A tryptophan lined the floor of the aromatic pocket in this target, FK506-binding protein 2 from Emericella nidulans. The structures and binding outcomes described here were all computed, and none was measured.

Target sequence: ASLGVETTHGVECNRKTTKGDTVKMHYRGTLAEDGSQFDASYDRGTPFKFKLGAGRVIKGWDEGLLDMCVGEKRTLTIPPEYGYGDRGIGPIPGGATLIFQTELLEIEGVPKDEL

Starting minibinder, 78 residues: MSLRERARELAKEAYREEARAEGEDPEVELENSMISINRKIEDGKTVFYVAFVDKAMPGSPMDFPSYRVDEDGNITRP

The predicted pose of the binder on its target:
Amino acid sequence: ASLGVETTHGVECNRKTTKGDTVKMHYRGTLAEDGSQFDASYDRGTPFKFKLGAGRVIKGWDEGLLDMCVGEKRTLTIPPEYGYGDRGIGPIPGGATLIFQTELLEIEGVPKDEL
Amino acid sequence: MSLRERARELAKEAYREEARAEGEDPEVELENSMISINRKIEDGKTVFYVAFVDKAMPGSPMDFPSYRVDEDGNITRP
Repeated sequence: ASLGVETTHGVECNRKTTKGDTVKMHYRGTLAEDGSQFDASYDRGTPFKFKLGAGRVIKGWDEGLLDMCVGEKRTLTIPPEYGYGDRGIGPIPGGATLIFQTELLEIEGVPKDEL
Repeated sequence: MSLRERARELAKEAYREEARAEGEDPEVELENSMISINRKIEDGKTVFYVAFVDKAMPGSPMDFPSYRVDEDGNITRP
């Protein structure tokens, strides 16, 4: 399977994300098929918080957001086997390839001088 | 009761059991959820994938709790 991970805004840093980090992200999710947006954290005004590598999010996120610097932006191209498969969920149809534009805002509990 | 309605009710009870096991209030967890049901044919038989999607963030990348319910009422986690 071919998870796509493209850095769209790079940042140099001393502390990169690893499994077990609690991170805060902004994102915009669209369907690759037609470019339609199914969600954006920006529209809610609240960052999305989760524990990385813990199975709390789809596989494409748990794998695609490792080794990431605070302030870095990535576009993830997530084939269905890294997302919601052929079953779909909510606004996302089965078999969908997902595009997530992501931005790392914070690694919780990491002081600014250690980034 | 239709196969779809049966699958929905069985998945709701499984979800309540998990909420109780985690120390959560099952009524609150259900109230905060939208239920997503997708029908699929596997090996010539109907199955339903039932997910409990957070109402506040239904398109978020969360791995929402999901249950596979077959025609005989058997429930597994996919």

A binder loop placed Pro61 against that tryptophan, target Trp61, among Tyr27, Phe48, Ile58 and Phe100. The loop's backbone hydrogen-bonded to target Asp39, Arg56, Ile58 and Tyr84, while the binder's strands lay against the target loop carrying Arg87 and Ile89.

## Variant 1

Lys40Trp, Pro61Ile and Met62Asp likely made the binder far looser than the start, which remained the working design. No reliable pose emerged. The mutations replaced the pocket proline, a salt bridge partner of target Asp86 and a methionine resting on target Phe48, so any of them could have contributed.

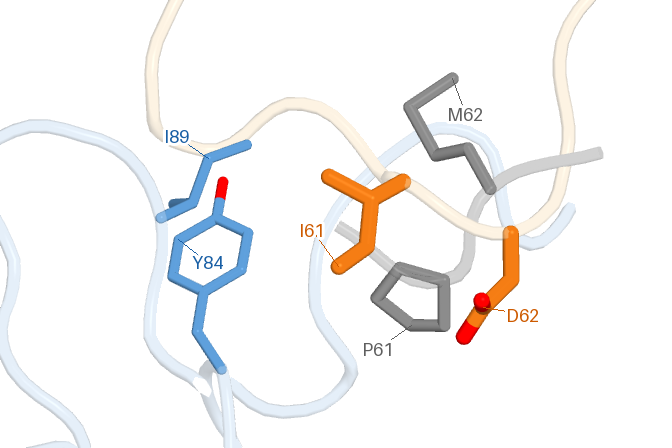
Pro61Ile and Met62Asp near target Tyr84 and Ile89, with the old binder overlaid on the new pose (old side chains gray, new orange, target blue). In every panel, a dashed line is a polar contact in that particular model; the text goes by what most predictions agree on, which may be fewer bonds.

## Variant 2

What Ala56Lys and Asp63Arg produced was essentially unaltered predicted binding, and the pair was set aside. Binder Arg63 kept the backbone hydrogen bond to target Arg56 and extended its packing from Val57 to Arg56 and Ile58. However, binder Lys40 lost its salt bridge and sat near the like-charged target Arg87, possibly cancelling a gain.

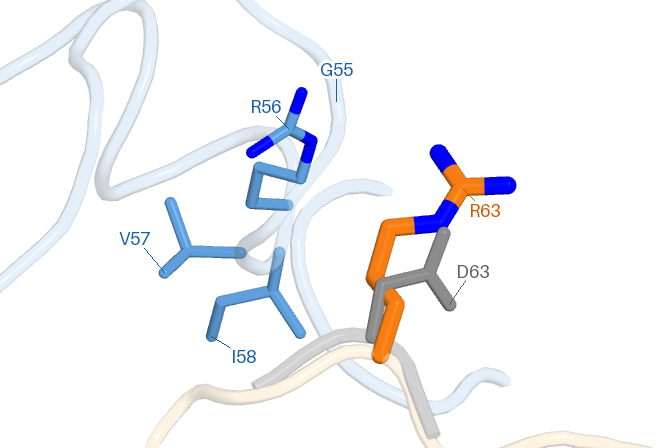
Asp63Arg beside target Gly55 through Ile58.

## Variant 3

Introducing Lys40Glu and Asp63Arg slightly raised predicted affinity, and both entered the working design. Binder Arg63 packed as in the previous variant, but Glu40 now formed a salt bridge with target Arg87. The comparison suggested that an acid suited that neighborhood better than a lysine.

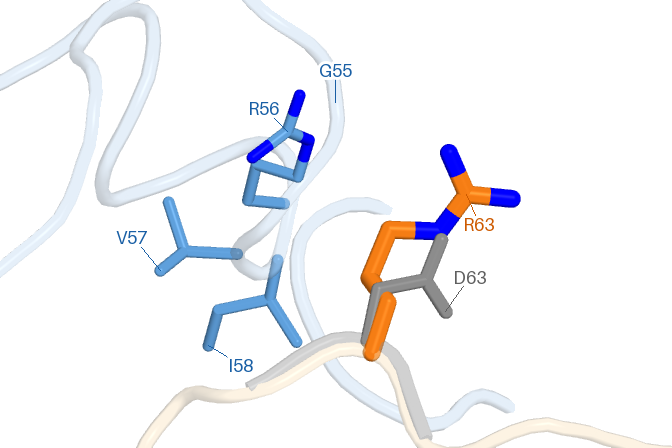
Asp63Arg with target Arg56, Val57 and Ile58.

## Variant 4

Tyr49His, Met57Asp and Pro61Tyr likely loosened binding greatly, and were dropped. The binder could not be placed with confidence. Its Tyr49 had leaned on target Arg87, and its Met57 on target Arg44 and Phe48. Tyrosine may also have been too bulky for the proline's pocket.

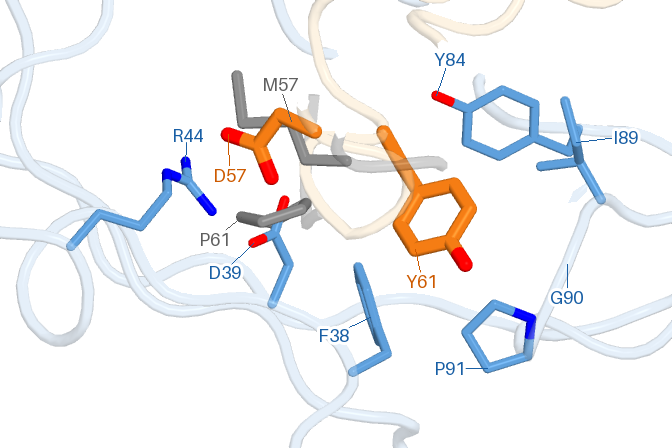
Pro61Tyr and Met57Asp near target Phe38, Asp39 and Arg44, with the old binder overlaid on the new pose.

## Variant 5

Val53Leu and Pro78Asp produced tighter predicted binding and were carried forward. Binder Leu53 still met target Ile89, with a longer hydrophobic side chain. At the binder's C-terminus, where proline had made no lasting contact, Asp78 took over from Glu40 as the salt bridge partner of target Arg87. Binder Asn38 also gained a hydrogen bond to the target's Gly88 backbone. Either mutation could have driven the improvement.

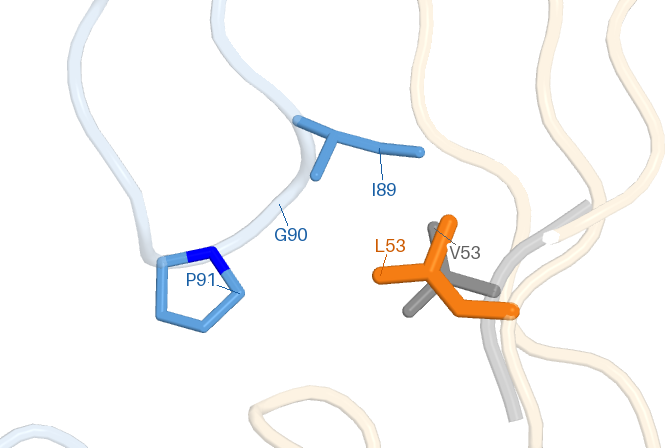
Val53Leu beside target Ile89, Gly90 and Pro91.

## Variant 6

Introducing Met57Ser and Pro61Phe sharply lowered predicted affinity, so the working design stood. With no dependable pose, the cause could only be inferred. Serine offered little to replace methionine's packing on target Arg44 and Phe48, and phenylalanine lacked the compact ring with which proline constrains a backbone.

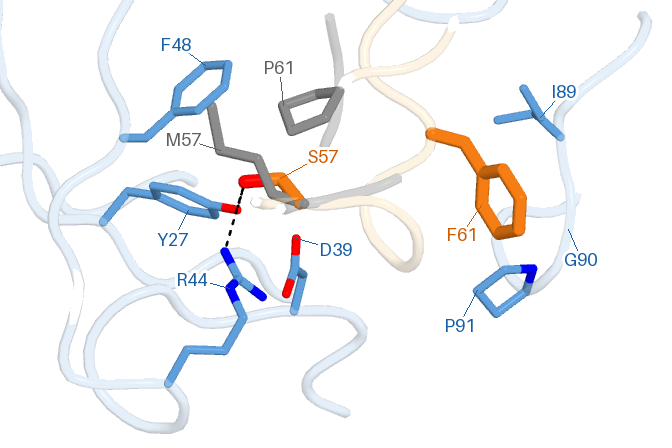
Pro61Phe and Met57Ser near target Tyr27, Arg44 and Phe48, with the old binder overlaid on the new pose.

## Variant 7

Glu40Val and Pro61Tyr made for a far looser binder in the prediction, and neither was kept. The pose was again uncertain. Binder Glu40 had only rested against target Arg87, whereas Pro61 had filled the pocket and hydrogen-bonded to target Ile58 and Tyr84, making its loss the likelier cause.

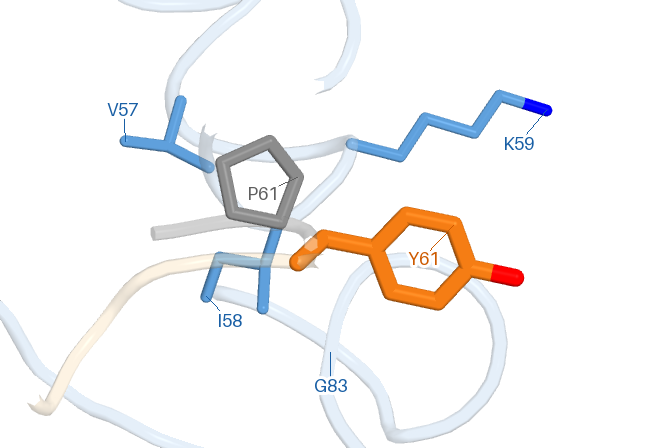
Pro61Tyr near target Val57, Ile58 and Lys59, with the old binder overlaid on the new pose.

## Variant 8

What Tyr49Asp, Ala56Trp and Arg63Phe produced was much weaker predicted binding, and they were discarded. Even with the proline intact, no convincing pose appeared. Binder Tyr49 had supported target Arg87 and binder Arg63 had lain along target Arg56 to Ile58, so both flanks may have been disturbed.

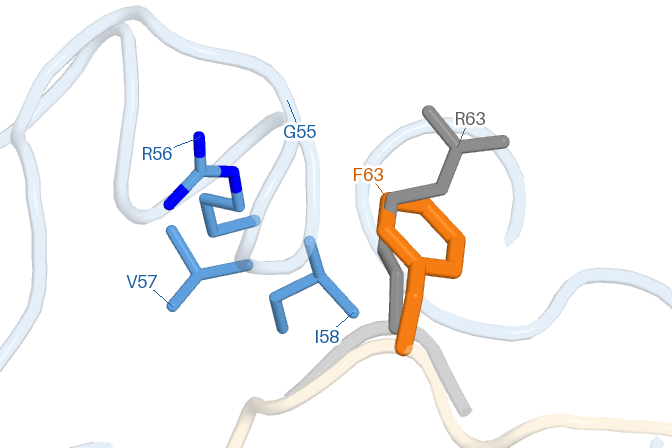
Arg63Phe beside target Gly55 through Ile58.

## Variant 9

Introducing Pro61Leu, Met62Trp and Asp78Gln cut predicted affinity steeply, leaving the working design unchanged. They enlarged two residues at the pocket and removed the charge paired with target Arg87. The pose was unreliable, but the result hinted that hydrophobicity alone could not stand in for proline's shape.

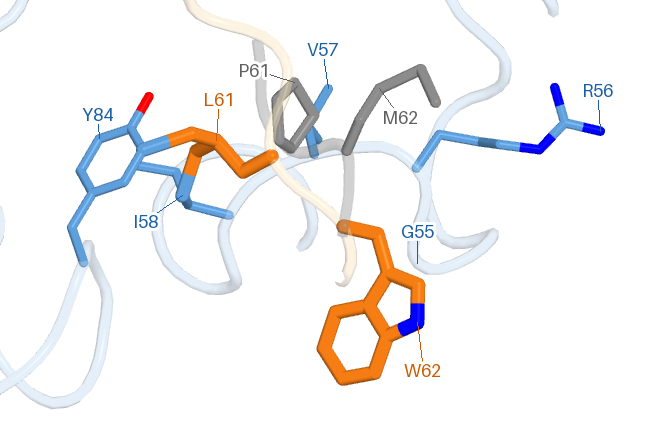
Pro61Leu and Met62Trp near target Val57, Ile58 and Tyr84, with the old binder overlaid on the new pose.

## Variant 10

Ala56Lys, Phe64Trp and Ser66Thr were predicted to make the binder tighter, and all three joined the working design. Binder Trp64 offered target Ile89 a broader ring, Thr66 newly brushed the same residue, and Ser60 gained contact with target Phe48. Binder Lys56, like the alanine, only grazed target Arg44. Better burial of Ile89 was a plausible explanation, though no mutation was isolated.

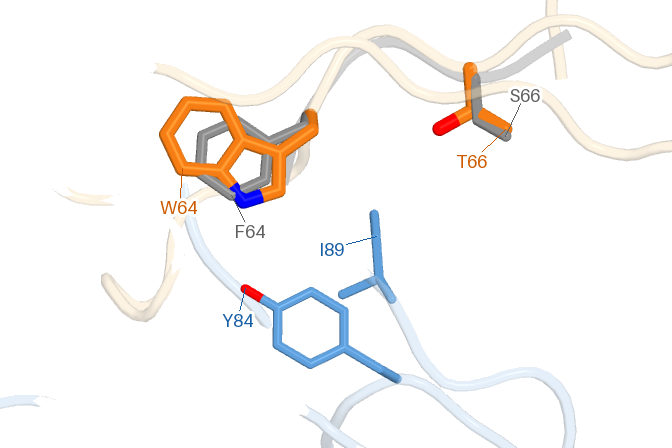
Phe64Trp and Ser66Thr beside target Tyr84 and Ile89.

## Variant 11

Ala19Val and Arg63Asp produced weaker predicted binding and were not retained. Binder position 19 lay in a helix without steady target contact. Binder Asp63 kept the backbone bond to target Arg56, but lost arginine's packing on Gly55 and Arg56 and its hydrogen bond to the Val57 backbone. Those losses probably mattered, although an effect on the helix remained possible.

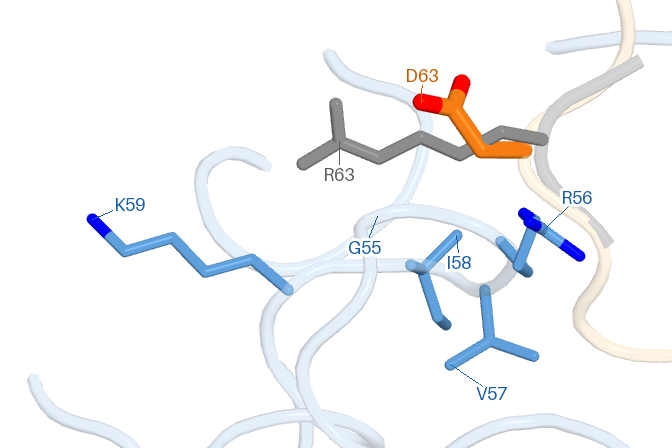
Arg63Asp beside target Gly55 through Lys59.

## Variant 12

Introducing Asn38Phe and Tyr49Gln kept predicted affinity about level, and the working design stayed. Binder Phe38 gave up a hydrogen bond to the target's Arg87 backbone but lay against Arg87 and Gly88. Binder Gln49 still touched Arg87, and Glu40 regained its salt bridge there, so gains and losses may have balanced.

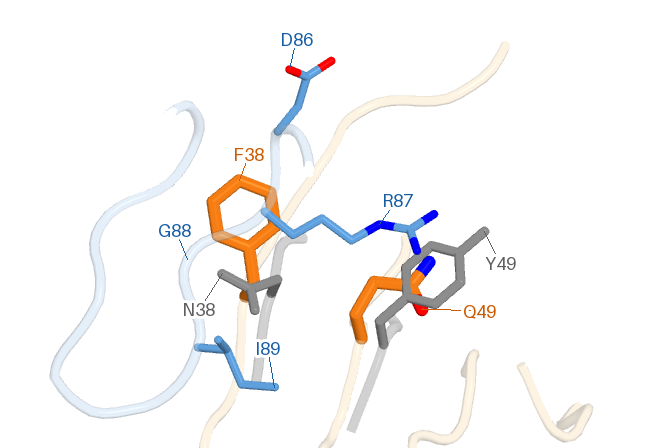
Asn38Phe and Tyr49Gln beside target Asp86 through Ile89.

## Variant 13

Ser60Gln and Thr66Tyr loosened modelled binding and were left out. Binder Gln60 preserved the backbone bonds to target Asp39 and Tyr84, while Tyr66 added contacts with target Arg87, Gly88 and Ile89. Binder Met57 slipped off target Phe48, but otherwise the contacts did not explain the decline.

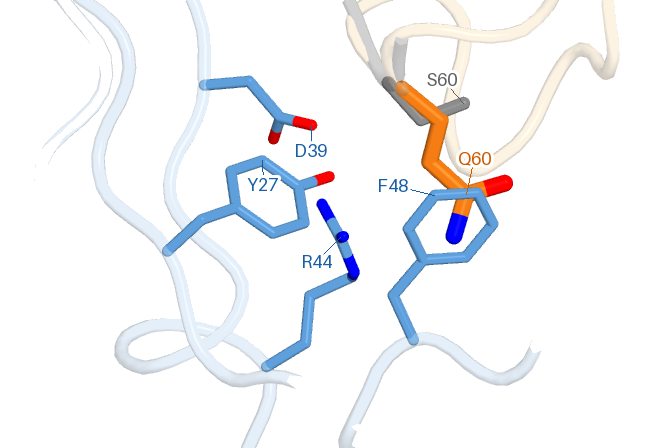
Ser60Gln among target Tyr27, Asp39, Arg44 and Phe48.

## Variant 14

What Asn38Tyr and Glu40Tyr produced was weaker computed binding, so neither was adopted. Binder Tyr38 left target Arg87 to hydrogen-bond with the Gly90 backbone, and binder Ser36 lost its own bond there. Binder Tyr40 still met Arg87. Since phenylalanine had been tolerated at position 38, the rearranged bonds or the paired tyrosines seemed likelier causes than one aromatic ring.

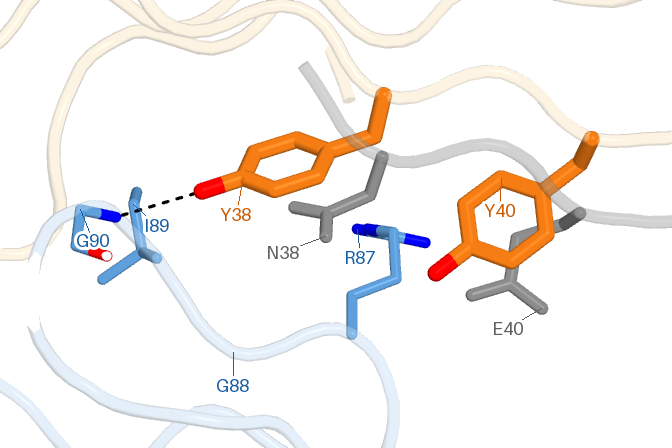
Asn38Tyr and Glu40Tyr beside target Arg87 through Gly90.

## Variant 15

Introducing Leu53Val, Lys56Asp and Arg63Lys lowered predicted affinity, and the working design held. Binder Val53 still reached target Ile89, and Asp56 only skimmed target Arg44, which binder Met57 no longer contacted. Binder Lys63 lost the same contacts that aspartate had, suggesting that positive charge alone could not replace arginine's guanidinium group, though the other mutations may have contributed.

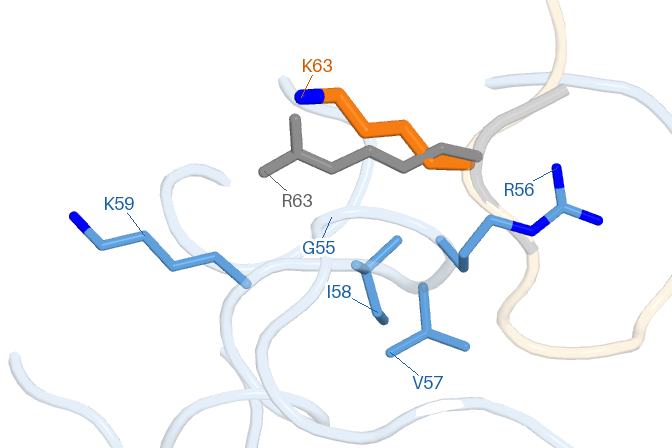
Arg63Lys beside target Gly55 through Lys59.

## The resulting design

Variant 10 was the best overall, with far better predicted binding than the start. It carried Lys40Glu, Val53Leu, Ala56Lys, Asp63Arg, Phe64Trp, Ser66Thr and Pro78Asp, and its interface was modelled confidently.

Final sequence: MSLRERARELAKEAYREEARAEGEDPEVELENSMISINREIEDGKTVFYVAFLDKKMPGSPMRWPTYRVDEDGNITRD

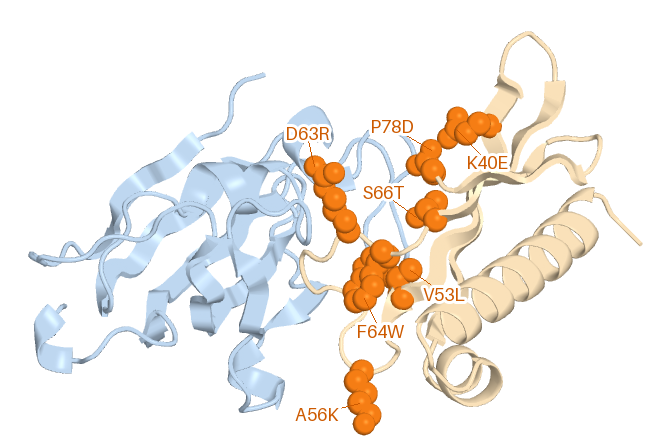
The final complex, with the target pale blue, the binder pale orange and mutated side chains as orange spheres.

The predictions favored proline at binder position 61, seated in the aromatic pocket with backbone hydrogen bonds around it. Beside it, the best design kept Met57 and Met62 on target Phe48 and placed Arg63 along target Gly55 to Val57. Target Ile89 was best served by hydrophobic cover from binder Ala51, Leu53 and Trp64, and target Arg87 by a nearby acid, binder Asp78 or Glu40. Binder Ser36 and Asn38 supplied hydrogen bonds to that target loop's backbone.

The predictions argued against replacing binder Pro61: every variant with a larger residue there fared far worse, although each carried other mutations. They also disfavored combinations that removed the binder's Arg63, put tyrosines at both 38 and 40, or paired Gln60 with Tyr66, where added contacts came with weaker expected binding.